# Nanobody substitutions against a DUF2267 domain-containing protein

The target is a DUF2267 domain-containing protein from Actinomycetota.

Target sequence: MRYQELLDEVRRAGVPEPVEVTVSAVLTALGEELPSGTAGYLAPNLPTEVGSRVRRRRPSDDEGAHMDRSRFLYRVAQRGGCEPDEAGERVRTVLTAVAHGVPDAVMVDVAVAVPEDLLDLIPAPPGRI

Starting nanobody, numbered sequentially along the chain: EVQLVESGGGLVQAGGSLRLSCAASGSISSIRLSRWYRQAPGKQRELVASITSSGRTNYVDSVKGRFTISRDNAENTLYLQMNSLKPEDTAVYYCWDLYRGSGPRDYWGQGTQVTVSS

A model of the two together, with the target as the first chain:
Amino acid sequence: MRYQELLDEVRRAGVPEPVEVTVSAVLTALGEELPSGTAGYLAPNLPTEVGSRVRRRRPSDDEGAHMDRSRFLYRVAQRGGCEPDEAGERVRTVLTAVAHGVPDAVMVDVAVAVPEDLLDLIPAPPGRI
Amino acid sequence: EVQLVESGGGLVQAGGSLRLSCAASGSISSIRLSRWYRQAPGKQRELVASITSSGRTNYVDSVKGRFTISRDNAENTLYLQMNSLKPEDTAVYYCWDLYRGSGPRDYWGQGTQVTVSS
């Protein structure tokens, strides 16, 4: 997918400028929650400008399944320059735009790999029915 | 290989109730997430409700307080209890399951029609 198309979709969904900061914040935080294999599968399907953001190594996990949704959203908010109560919508918006531009199997792998607390933030793959 | 089959749709008067079921069969692994979607004529498919393997639920605002998603993991069956139905709820309803494991992990049902008359 092309970087400008990703940014334009996020901008059209109402995310304030600079949308680049929001996109980077979401993808960096997501990458920290993905196993390295899943991040390595996702990153090549993203624009070159942001592909390295999802390859970041996860911080140490305490049982993955207990990843605090509030801590994830706080990281997005801090990096993205928004309030924590706005971060959830920004995550959904960015990942919906990503889902439109990557193969469906990639988004399925992401949904399987993320901590359960984050599952409602991951869009269904488009084009499946 | 998993097959999902919806049932329980039909014609109902406004204010009535329906319970949709989605039965999974085949080589079933452990469930991670289940969802109900709907698609009204001339509209895009929309998310209605979701439930995680731990039982966490989410709903679209237009159905909150009227619809309840649940899952019987022993029977591999997903449910949607729809109360206080409105003509705007008229759509084809689809279930979607996400499983843990290798190979194909997400599956769609074929859909069941819900029609709410005024």

All structures and binding effects here are computed predictions, not experimental measurements.

## 1. R56K and Y99I

Combining R56K in CDR2 with Y99I in CDR3 is predicted to boost binding, and this mutant becomes the baseline. K56 keeps the salt bridge to target D117 without the arginine's proximity to the positively charged target R69. Y99 only grazes target V112, and I99 makes no lasting contact. Relief of repulsion may outweigh the hydrogen bonds to target E116 lost at binder S53 and S54, but neither substitution is tested alone.

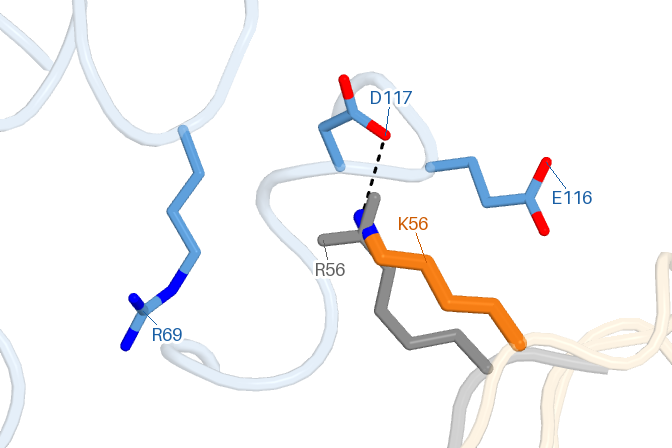
R56K near target R69, E116 and D117, with the old side chain gray, the new one orange and target residues blue. The close-ups each come from a single predicted structure, whose polar contacts are dashed; the text counts only contacts that most of the models share.

## 2. R32Q and R35Y

With R32Q and R35Y together in CDR1, predicted affinity decreases sharply. In the baseline, R32 hydrogen-bonds to the target backbone at A111, V112 and V114, and R35 does so at L119 and I122. The mutant cannot be placed reliably on the target. Lost backbone bonds or tyrosine's bulk could be responsible.

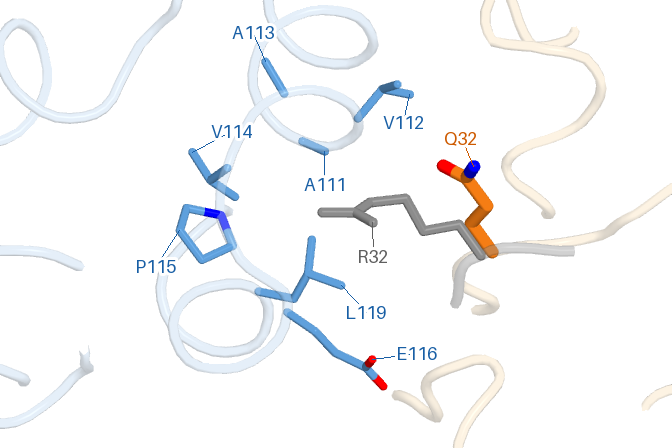
R32Q with target A111 to E116 and L119.

## 3. K56Y

K56Y in CDR2 is predicted to diminish binding greatly. K56 forms a salt bridge with target D117, which a neutral tyrosine cannot reproduce. That loss may be the cause, although the mutant's placement is too uncertain to tell.

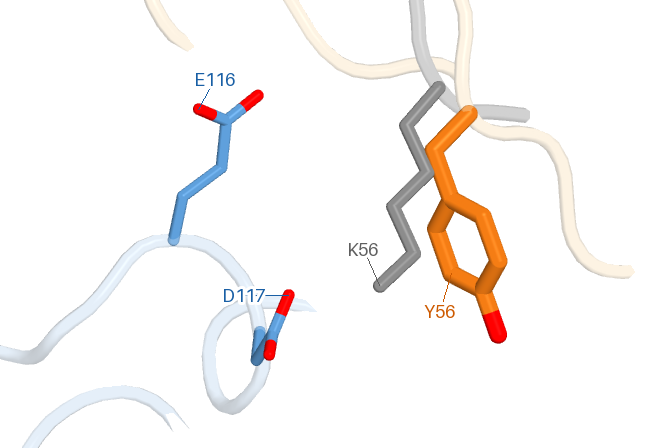
K56Y with target E116 and D117.

## 4. R35A

The predicted effect of R35A in CDR1 is positive, making this the new baseline. Alanine gives up the backbone hydrogen bonds to target L119 and I122, and the nanobody shifts position. Binder R32 gains a salt bridge with target E116, L33 moves from target L119 to A124, and framework Y37 hydrogen-bonds to the backbone of target P125. Removing the long side chain may allow a better overall fit.

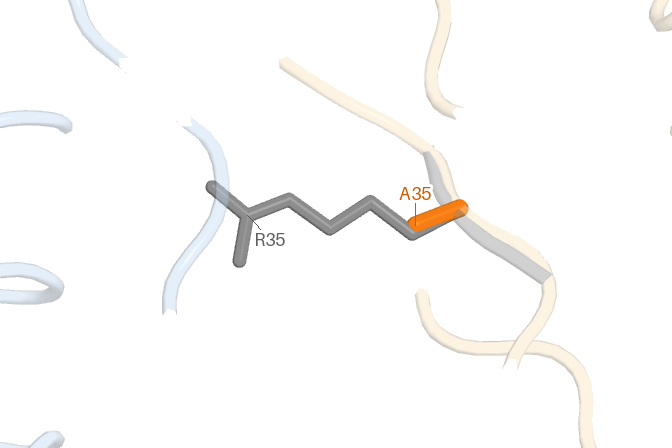
R35A, with the old binder laid onto the new pose and no target residue close enough to draw.

## 5. T52N

T52N in CDR2 makes the nanobody much less likely to bind, by the model. In the shifted pose, binder T52 and S54 hydrogen-bond to D120 on a target helix. Both bonds disappear, and N52 rests against target L119 instead. Asparagine may fit poorly where the compact, branched threonine sits.

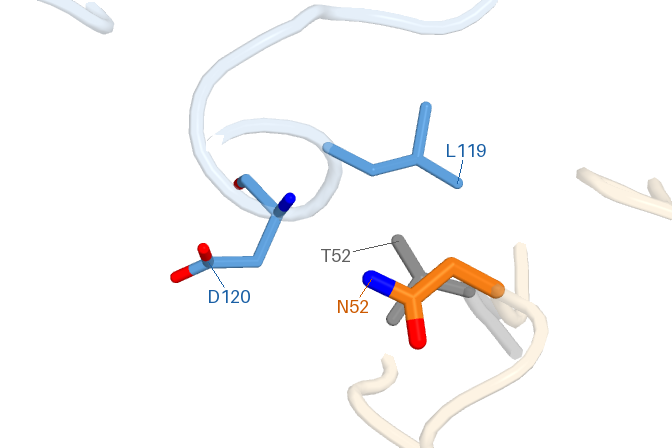
T52N with target L119 and D120.

## 6. N58T

Predicted affinity is essentially unchanged by N58T in CDR2, and the baseline stays. The shorter threonine loses the hydrogen bond to target R92, suggesting that this bond contributes little.

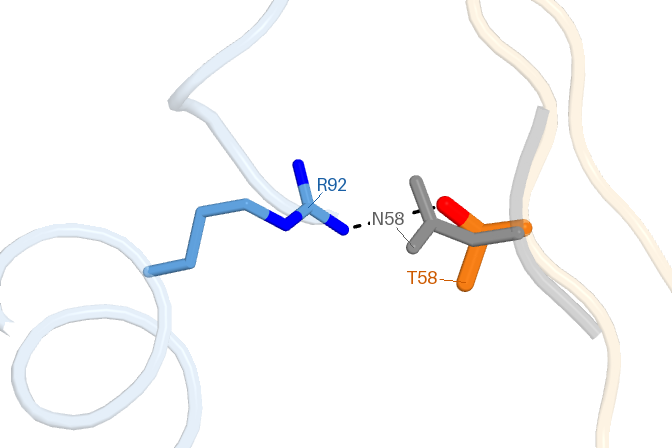
N58T with target R92.

## 7. R100T

R100T in CDR3 has a neutral predicted effect and is not kept. R100 skims target V112, A113 and V114, while threonine brushes only V112. Binder T52 and S54 also lose their hydrogen bonds to target D120, with T52 now lying against L119 and D120. Those bonds therefore seem dispensable when threonine remains at 52.

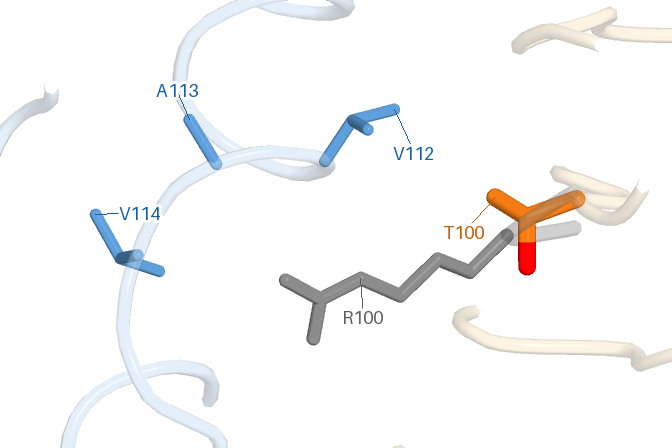
R100T with target V112, A113 and V114.

## 8. D106F

For D106F in CDR3, the predicted effect is strongly negative. D106 lies against target V108, a hydrophobic neighbor that might seem to suit phenylalanine, yet no dependable binding arrangement emerges. The contacts do not explain this, though aspartate may help shape the loop.

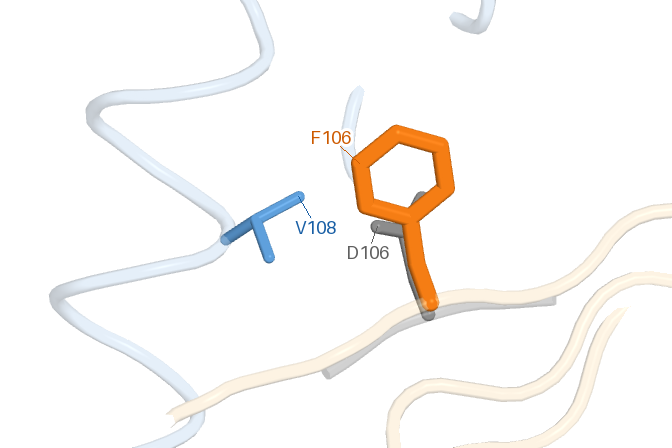
D106F with target V108, the mutant laid onto the earlier design's pose.

## 9. T52E

T52E in CDR2 is predicted to diminish binding severely. Glutamate reaches target L119 and the backbone of D120, but places a negative charge beside that aspartate. Binder R32 loses its bonds to target V112 and E116, and S54 its bond to D120. Since neutral asparagine also fares badly, side-chain shape probably matters beyond any repulsion.

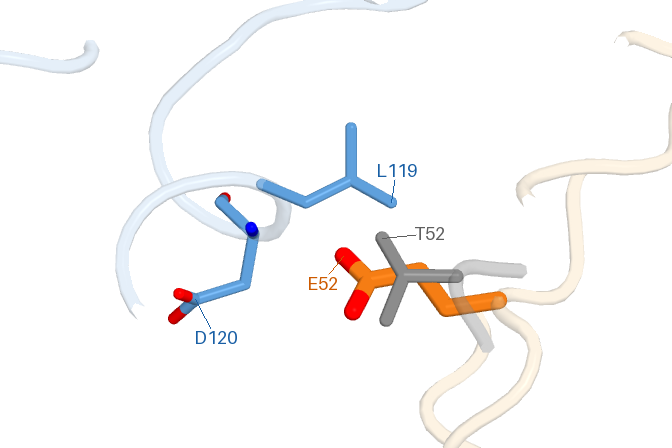
T52E with target L119 and D120.

## 10. R32K

Predicted affinity decreases with R32K in CDR1. Lysine preserves the salt bridge to target E116 and the contact with L119, but loses the backbone hydrogen bonds to A111, V112 and V114. Charge alone appears insufficient: arginine's broad guanidinium group can reach several carbonyls where the target helix gives way to a loop.

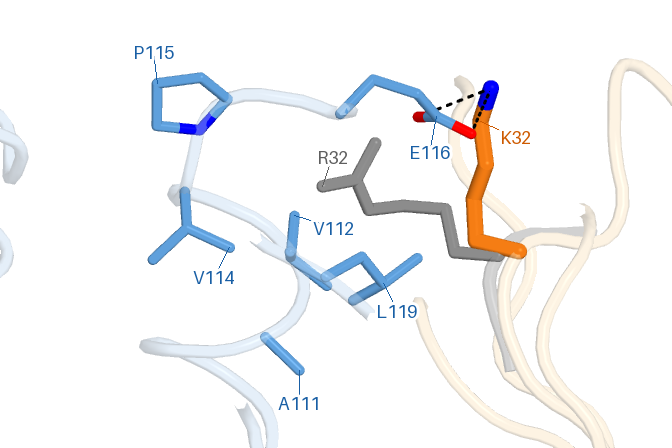
R32K with target A111, V112, V114, E116 and L119.

## 11. S50G and D106P

The mutant carrying S50G in CDR2 and D106P in CDR3 is far less likely to bind, by the model. In the baseline, S50 is marginally in contact with target A124 and D106 meets V108. The mutant's position is unresolved. Glycine's flexibility or proline's rigidity could disturb the loops, and their effects cannot be separated.

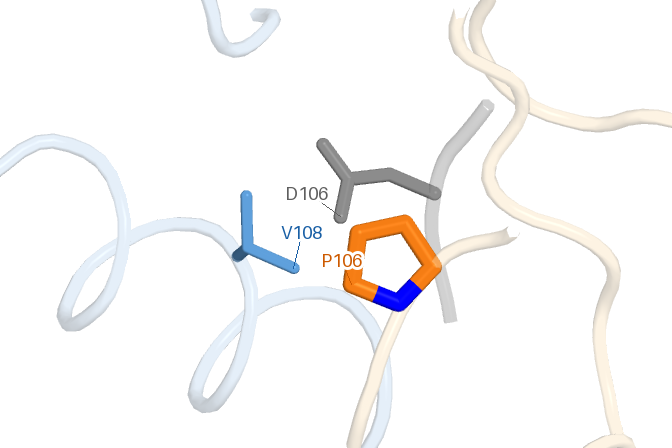
D106P with target V108.

## 12. S53G and L98G

Pairing S53G in CDR2 with L98G in CDR3 has a large negative predicted effect. Glycine can supply neither the S53 hydrogen bond to target E116 nor the hydrophobic contact of L98 with target A111 and V112. Either loss could explain why the model finds no convincing complex.

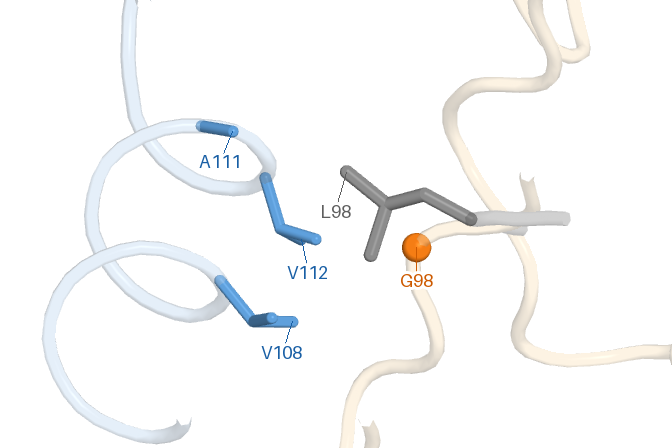
L98G with target V108, A111 and V112.

## 13. L33P and N58T

Predicted affinity decreases steeply with L33P in CDR1 plus N58T in CDR2. The baseline contacts are L33 with target A124 and N58 with target R92, and the mutant has no trustworthy placement. Because N58T alone is neutral, proline is the likelier cause, perhaps by distorting the backbone beside binder R32.

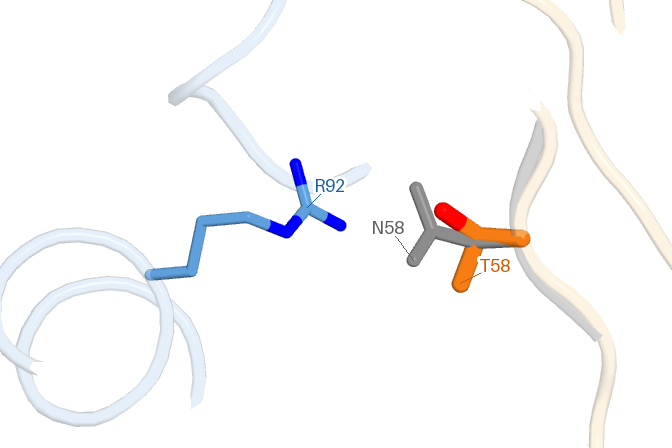
N58T with target R92, the mutant laid onto the earlier design's pose.

## 14. S53K and D106Y

S53K in CDR2 and D106Y in CDR3 are together predicted to diminish binding markedly. Despite its complementary charge, K53 hardly reaches target E116, and the serine's hydrogen bond is gone. Y106 still meets target V108, but binder R32 loses its bonds to target V112 and E116, and framework R45 its bond to the G127 backbone. The result echoes D106F, although S53K may contribute.

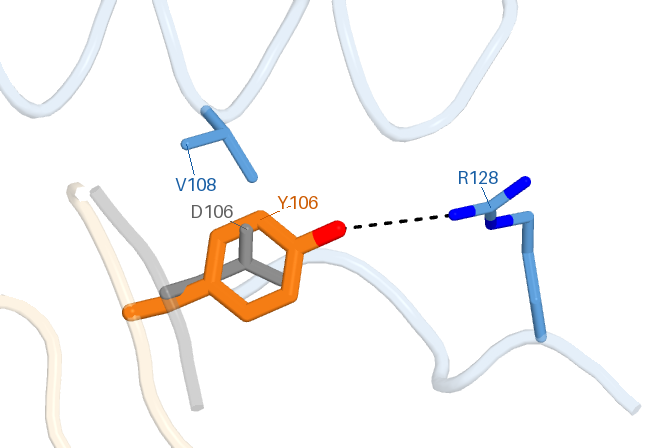
D106Y with target V108 and R128.

## 15. K56G

K56G in CDR2 leaves the nanobody about as likely to bind, by the model, so the baseline stands. Since the shift in pose, K56 lies against target D120 and near the like charge of target R92. Glycine removes both the contact and the repulsion, which may roughly cancel.

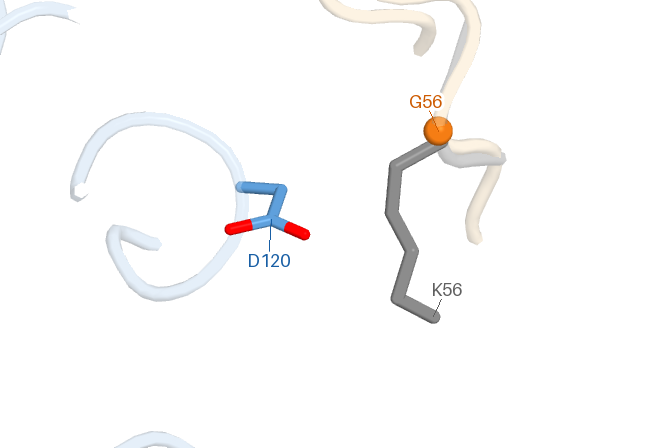
K56G with target D120.

## 16. N58S

N58S in CDR2 is predicted to leave binding much the same and is not adopted. Serine reduces the hydrogen bond with target R92 to a glancing contact, again suggesting that N58 matters little. Binder R32 also loses its backbone bond to target V112 without evident cost.

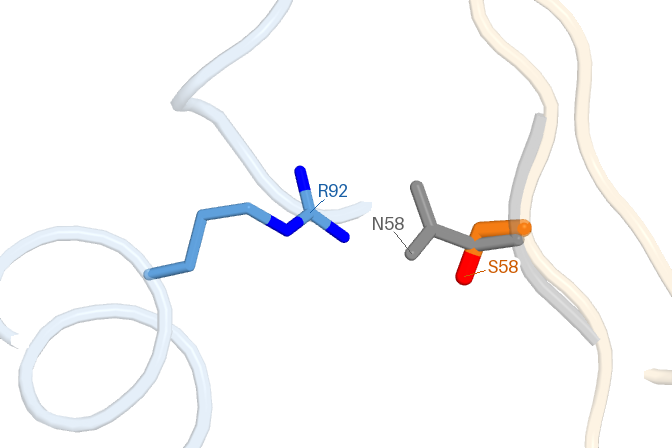
N58S with target R92.

## 17. K56Y and R105K

With K56Y in CDR2 and R105K in CDR3, predicted affinity increases, and the mutant becomes the baseline. Y56 replaces the repulsion near target R92 with a hydrogen bond and lies against R92 and D120. K105 retains the salt bridge to target D109 and the contact with V112 while fitting against V108 and D109. Neither substitution is isolated on this baseline. The contrast with mutant 3 may reflect the shifted pose, in which K56 no longer has a D117 salt bridge to lose.

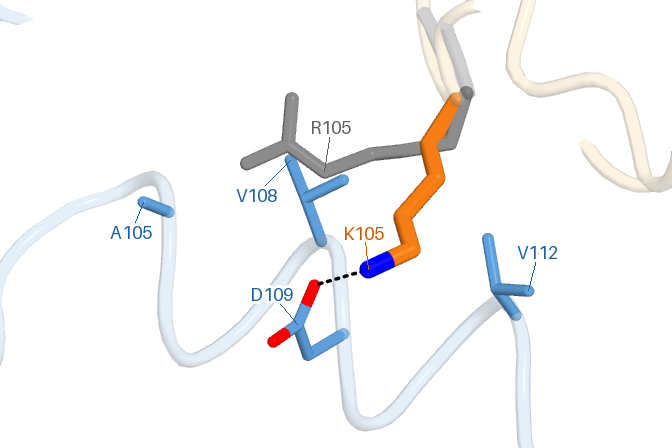
R105K with target V108, D109 and V112.

## What the predictions favor

Mutant 17 is the best design overall, carrying R35A, R56Y, Y99I and R105K. Its interface is modelled with confidence, and it is far more likely to bind than the starting nanobody, by the model.

Final sequence: EVQLVESGGGLVQAGGSLRLSCAASGSISSIRLSAWYRQAPGKQRELVASITSSGYTNYVDSVKGRFTISRDNAENTLYLQMNSLKPEDTAVYYCWDLIRGSGPKDYWGQGTQVTVSS

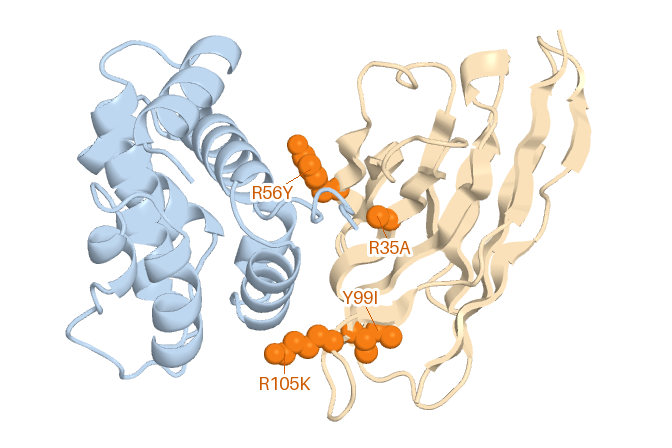
The final complex, with the target pale blue, the binder pale orange and side chains that differ from the start as orange spheres.

The predictions favor arginine at binder position 32, where it bonds to the target backbone at A111, V112 and V114 and pairs with E116. Hydrophobic L98 and the long, positive K105 cover the helical patch from target V108 to V112, with D106 alongside. The target's A124 to I129 loop is held by binder L33, Y37, R45, L47 and W96, most of them untested by substitution.

A small side chain is favored at 35, as are compact hydroxyl residues at 52 and, less certainly, 53. In the shifted pose, tyrosine at 56 suits target R92 and D120, at least alongside K105. Positions 58 and 100 tolerate the smaller polar residues tried.

The predictions argue against lysine at 32, longer side chains at 52, aromatic residues at 106 and probably proline at 33. They also caution against the glycine and proline substitutions at 50, 53, 98 and 106, although these were examined only in pairs.